The target is a WYL domain protein from Bacillales, or possibly one domain of it: MEATGTSRAEVRVNETPRTPLVLKIEPTGAYRIVDEFKEEDISKQEDGSFRVTSDMPSGEWLYQYLLSYGDLLEVIEPVSVRLEMRNRTTKMAEKYFR

The starting binder is a nanobody: QVQLVESGGGLVQAGDSLRLSCAASGRTSSLKAMAWFRQAPGKEREFVAAISLSRGLPYYADSVRGRFTISKDNAKNTVNLRMNSLKSEDTAIYYCAAAKKFRPSELLDTEHYDYWGQGTQVTVSS

The predicted pose of the binder on its target:
Amino acid sequence: MEATGTSRAEVRVNETPRTPLVLKIEPTGAYRIVDEFKEEDISKQEDGSFRVTSDMPSGEWLYQYLLSYGDLLEVIEPVSVRLEMRNRTTKMAEKYFR
Amino acid sequence: QVQLVESGGGLVQAGDSLRLSCAASGRTSSLKAMAWFRQAPGKEREFVAAISLSRGLPYYADSVRGRFTISKDNAKNTVNLRMNSLKSEDTAIYYCAAAKKFRPSELLDTEHYDYWGQGTQVTVSS
């Protein structure tokens, strides 16, 4: 069966800008990260958390993905993404103080 | 072996809605992600939307966010794409794709997907 994407020279492969991320994942998130990241990109830390590196496509979908972890995920790098997560989670928290 | 069959394409006016369906058959228990891509004449095949089959979480290209909704129906092994507020730039052949792994870093990459349908034409006239 011929795959529809066999002529890859004509396809400009995904040119969406990418963001290299460093994430900290709490131990209870381990079940999810082993499914979604390569083993070589996951490192268990001394405190039991996991350090995950990944070069992800930029865009609003990235924040949808990161926020899907709830409070199990912290963005360590880059600072720009870390700060935007702070902005969004602060706005979320404020809804519950009113 | 997994087969994907798209349906629901057609000719509509700008502002209209369409619902595409992708039925998966064969050894579907191995699938972890399904996605829609589209290709307009003279353009590269581009990512539209994906869904994690294990978590039910949807992901969208920025160009369709807020207008398109991807969802799954586990009982029928079907993934749907509801397309609202269609524009002429949405005109394309829409392809269903499926992968044996869900990897967010590779979600937009056509090489990530192991299986592809034959496509369904969507044409949006002004």

Both chains are numbered sequentially, without an antibody numbering scheme. All structures and binding effects described here are computed, and none has been measured.

The site combines helical target residues, including R32, E36, W61 and Y65, with strand residues R18, M56 and P57 and nearby loops. In the binder's CDR3, P104 lies among target E36, F37, M56, W61 and Y65, while L108 rests against N14, T16 and P57. Salt bridges join binder R55, E106 and D109 to target E36, K38 and R18, respectively. Each mutant is compared with the template, the best design up to that point.

With M34V and S52N, the predicted affinity of the binder for the target rises. In CDR2, N52 donates a hydrogen bond to target E36, where serine had no steady partner. Binder position 34, in CDR1, makes no lasting contact as either residue. The new bond is a plausible cause, although the mutations are not tested separately. This mutant becomes the template.

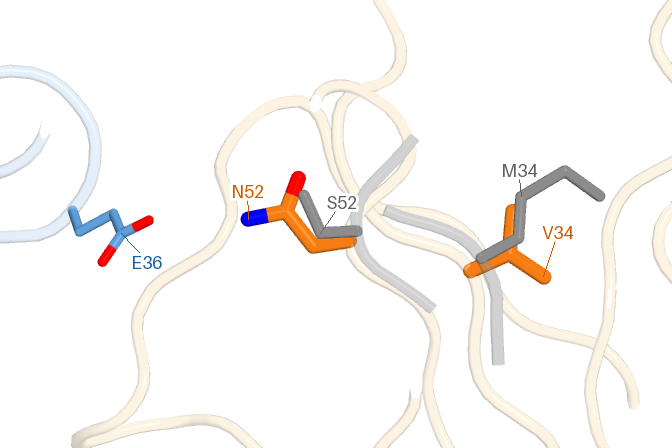
S52N and M34V with target E36, showing old side chains in gray, new ones in orange and target residues in blue. In every panel, a dashed line is a polar contact in that particular model; the text follows the consensus of the predictions, so the two can differ.

The variant carrying V34M, N52D and K101R is predicted to be better able to bind the target. The contacts do not explain why. D52 trades the hydrogen bond for a like-charge approach to target E36, binder R55 loses contact with target Y31, and neither the restored M34 nor R101 in CDR3 engages the target steadily. All three mutations enter the template.

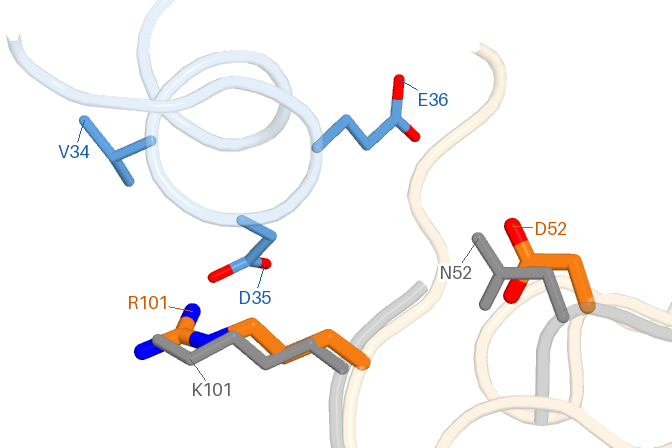
N52D and K101R with target V34, D35 and E36.

For this binder, combining R55G, P104F and S105G greatly hinders modelled binding. G55 gives up the salt bridge to target E36 and the contact with R32. F104 reaches target P57 and L62 but leaves E36 and F37, while G105 keeps the backbone hydrogen bond to target R18. The pose shifts, and binder framework residues D62 and R65 lose target E60. The phenyl ring may be too large for the proline's place, though any of the mutations could contribute.

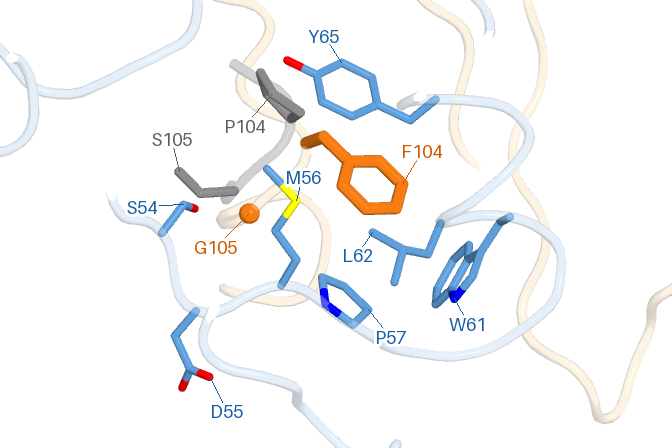
P104F and S105G with target M56, P57, W61, L62 and Y65.

With P104I and D109I, computed affinity falls sharply. I104 retains target M56, W61 and Y65 but not E36 or F37, and I109 has no charge with which to pair with target R18. The binder again repositions and releases target E60. Added hydrophobicity appears to be a poor substitute for the original fit and charge pairing.

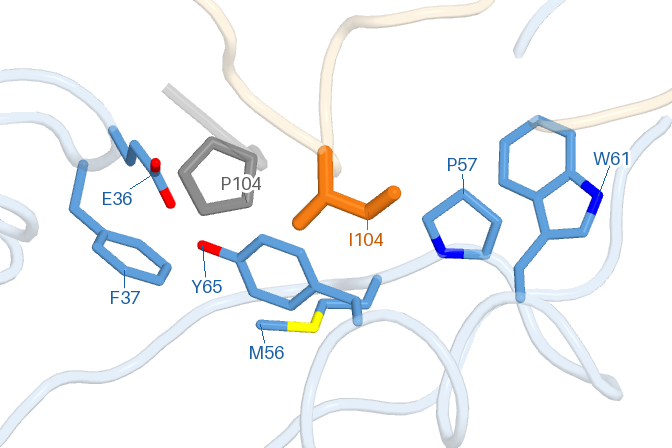
P104I with target E36, F37, M56, P57, W61 and Y65.

The D52R and P104G variant is predicted to be much less able to bind. R52 forms a salt bridge with target E36, but it approaches the similarly charged R32, and binder R55 loses its own bridge to E36 as the pose moves. G104 only grazes the surface that proline covered. Glycine removes both the ring's bulk and its restraint on the backbone, which may outweigh the new charge pair.

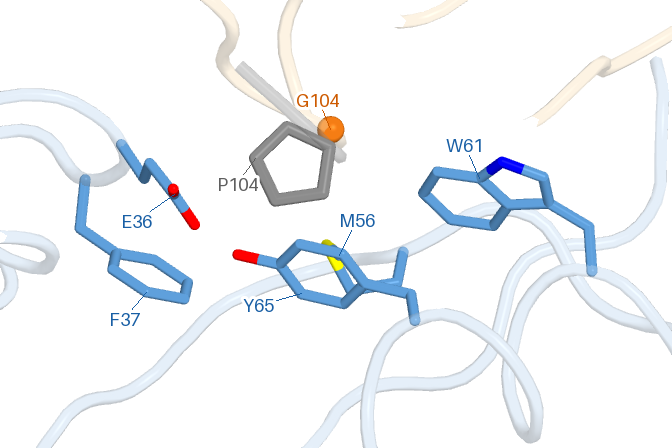
P104G with target E36, F37, M56, W61 and Y65.

Together, D52I, S105A and L107F are roughly binding-neutral in the prediction. I52 removes the charge beside target E36 and brushes W61 and Y65. A105 preserves the backbone bond to target R18, and F107 adds target P57 to the W61 contact that leucine made. In an altered pose, binder K32 pairs with target D35, while binder R55 leaves R32 and E36 for S68. Gains and losses may cancel, and the template is retained.

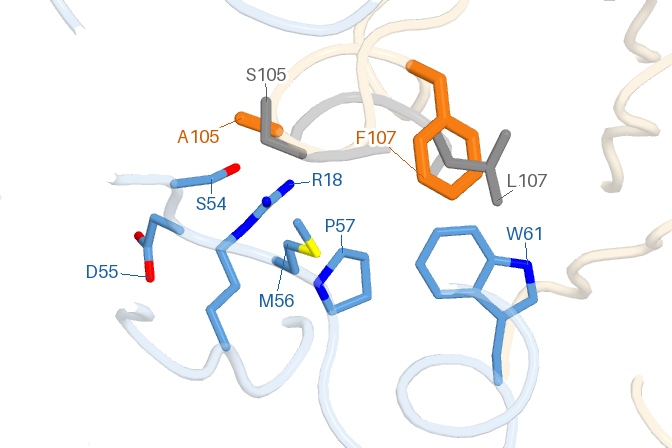
S105A and L107F with target R18, M56, P57 and W61.

With P104M and E106W, predicted affinity drops steeply. The flexible methionine reaches target M56, W61 and Y65 but misses E36 and F37, and binder F102 also loses E36. W106 only skims target K38, with which glutamate formed a salt bridge. Either the altered fit or the lost charge pair could be responsible.

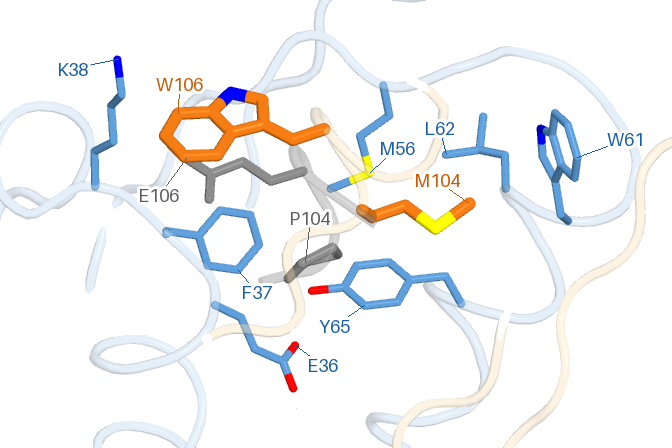
P104M and E106W with target E36, F37, K38, M56, W61 and Y65.

The S105G variant is expected to leave the binder less able to bind. The hydrogen bond to target R18 survives, since it uses the binder's backbone, and framework E44 even gains contact with target R12. These contacts do not account for the decline. One possibility is that glycine loosens CDR3, making its bound shape more costly to adopt.

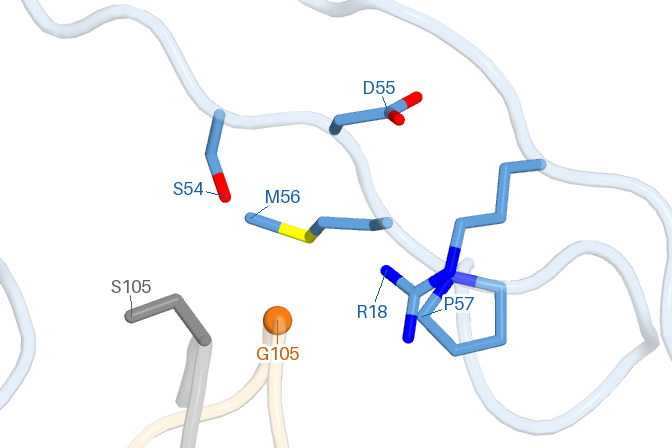
S105G with target R18, S54, D55, M56 and P57.

Pairing R55Y with L108S strongly hinders computed binding. Y55 lies against target R32 and hydrogen-bonds to it, removing a like-charge encounter but sacrificing the salt bridge to E36. The small, polar S108 leaves target T16 and P57 and only grazes R18, and the pose changes. The new hydrogen bond seems insufficient to replace a charge pair and a nonpolar contact.

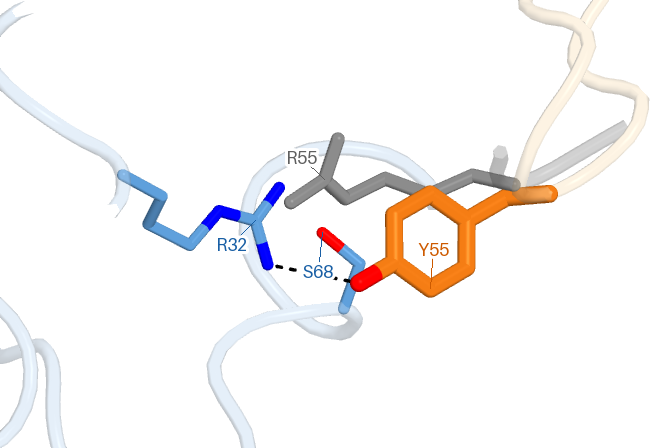
R55Y with target R32 and S68, the old binder being laid onto the new pose.

With P104V, L107F and L108A, predicted affinity falls greatly. The complex cannot be modelled reliably, so no new contacts can be assigned. Because F107 was tolerated in an earlier combination, suspicion rests more on replacing the proline and shortening the leucine that met target T16 and P57.

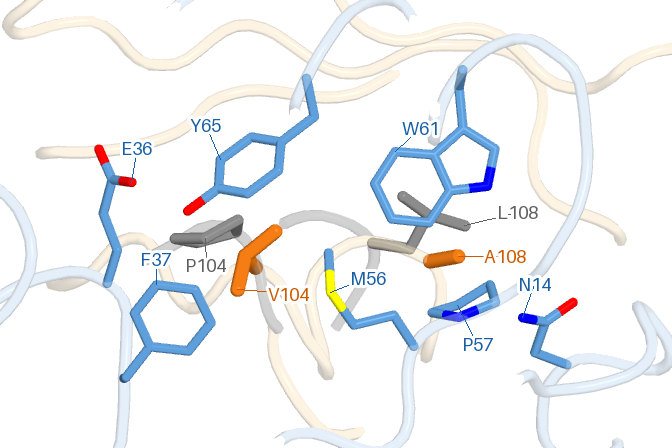
P104V and L108A with target N14, E36, F37, M56, P57, W61 and Y65.

The S105F variant is predicted to be far less able to bind. F105 maintains the backbone bond to target R18 and adds contacts with F37 and K38, but binder L108 loses target T16. The large ring may be accommodated only by disturbing the rest of the loop, so extra contact need not be an advantage.

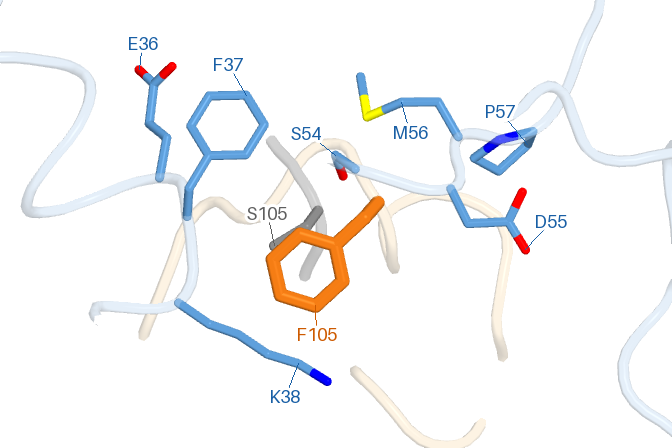
S105F with target F37, K38, S54, D55, M56 and P57.

For this binder, R103T with L108Y is approximately neutral for modelled binding. Arginine lay against target E36 and K38, whereas threonine scarcely reaches E36. Y108 keeps target T16 and P57 and extends to W61, and binder R101 gains a hydrogen bond to the backbone of target D35. These gains may offset the loss at position 103. The template is unchanged.

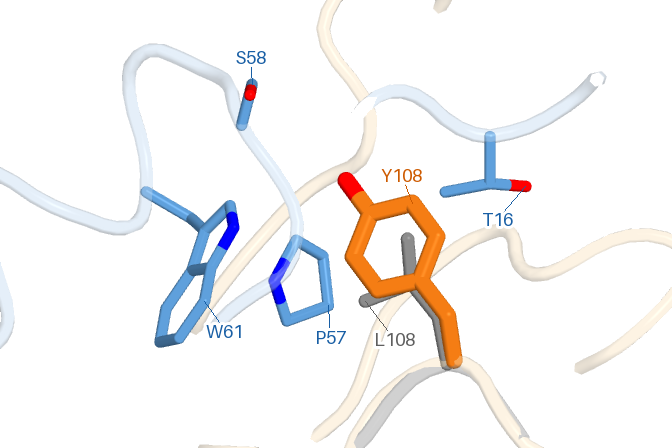
L108Y with target T16, P57, S58 and W61.

With L108F alone, computed affinity rises. Like tyrosine, phenylalanine spans target T16, P57 and W61, and binder D62 gains contact with target G59. An aromatic ring plausibly covers this largely nonpolar patch better than leucine does. The tyrosine mutant may have been held back by its hydroxyl or by the accompanying R103T. F108 is carried into the template.

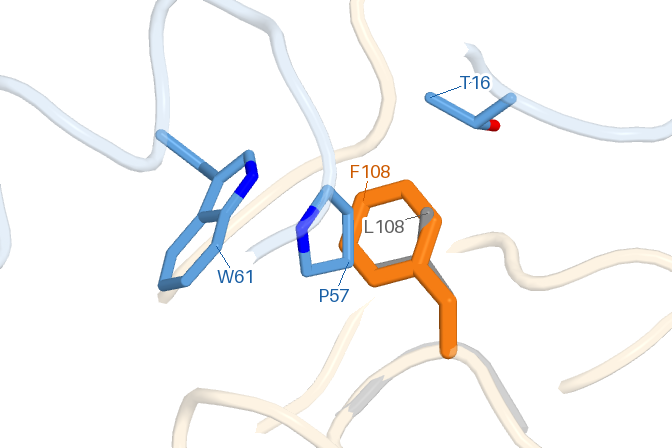
L108F with target T16, P57 and W61.

The variant with P104G, S105H and F108L is expected to be much less able to bind. No dependable arrangement of the complex emerges. The mutant removes the proline ring, enlarges the adjacent serine and gives up the aromatic side chain that reached target W61. Earlier results cast doubt on each kind of change, but their shares cannot be separated here.

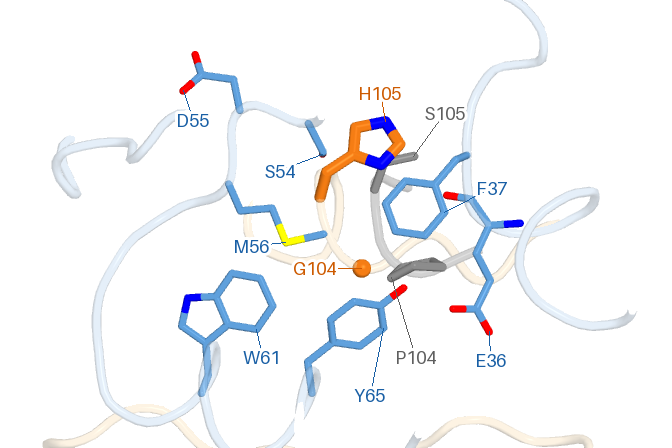
S105H and P104G with target E36, F37, D55, M56, W61 and Y65.

Combining R55K and L107N hinders predicted binding. Lysine reproduces the arginine's contacts, including the salt bridge to target E36, whereas the polar N107 no longer holds target W61. Binder R101 gains a salt bridge to target D35, yet the mutant still falls short. Loss of the nonpolar contact with tryptophan is the likelier cause.

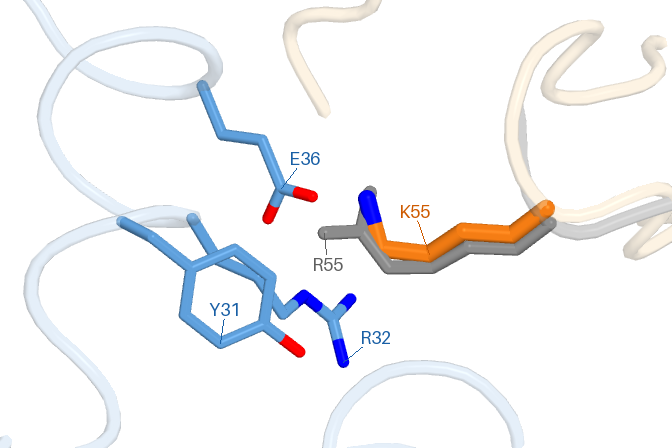
R55K with target Y31, R32 and E36.

With P104E, predicted affinity falls drastically, and the binder cannot be placed with any certainty. In the template's pose, glutamate would put a negative charge among target F37, M56, W61 and Y65 and beside the acidic E36. Desolvation and repulsion would probably add to the cost of losing the proline.

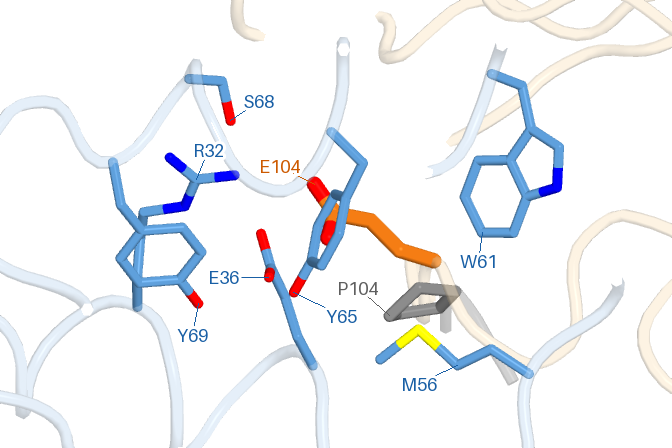
P104E laid onto the template's pose, with target R32, E36, M56, W61, Y65 and Y69.

The best design overall carries S52D, K101R and L108F. It is predicted to bind far better than the starting nanobody, through a confidently modelled interface.

Its sequence is: QVQLVESGGGLVQAGDSLRLSCAASGRTSSLKAMAWFRQAPGKEREFVAAIDLSRGLPYYADSVRGRFTISKDNAKNTVNLRMNSLKSEDTAIYYCAAAKRFRPSELFDTEHYDYWGQGTQVTVSS

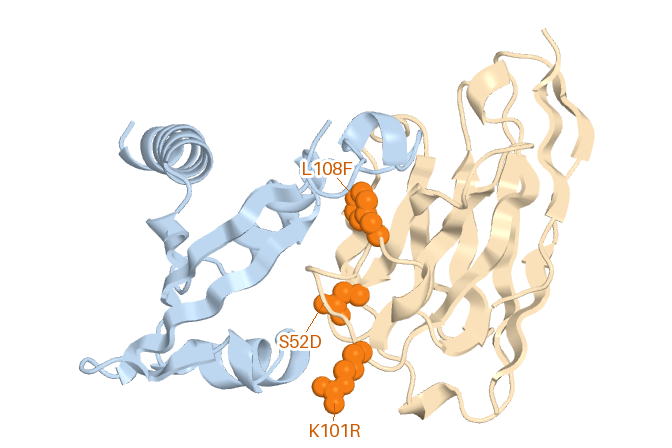
The whole final complex, with the target in pale blue, the binder in pale orange and side chains differing from the start as orange spheres.

The predictions favor a binder whose CDR3 fits closely against the target surface around F37, M56, P57, W61 and Y65. Proline is preferred at binder position 104: every mutant replacing it fares far worse, although only glutamate is tested alone. Position 105 favors a small residue, serine or possibly alanine, with its backbone bonded to target R18. Position 107 appears to need a hydrophobic side chain against target W61, and position 108 does best with phenylalanine across T16, P57 and W61.

Around this core, the favored design keeps salt bridges from binder R55, E106 and D109 to target E36, K38 and R18, though none is tested in isolation. Binder F102 and Y59 flank target Y65, and framework D62 and R65 hold target E60. D52 and R101 are favored as part of a combination, for reasons the contacts leave unclear. The predictions argue against replacing P104, placing glycine or a bulky ring at 105, introducing small or polar residues at 107 and 108, and exchanging the salt bridges for nonpolar side chains.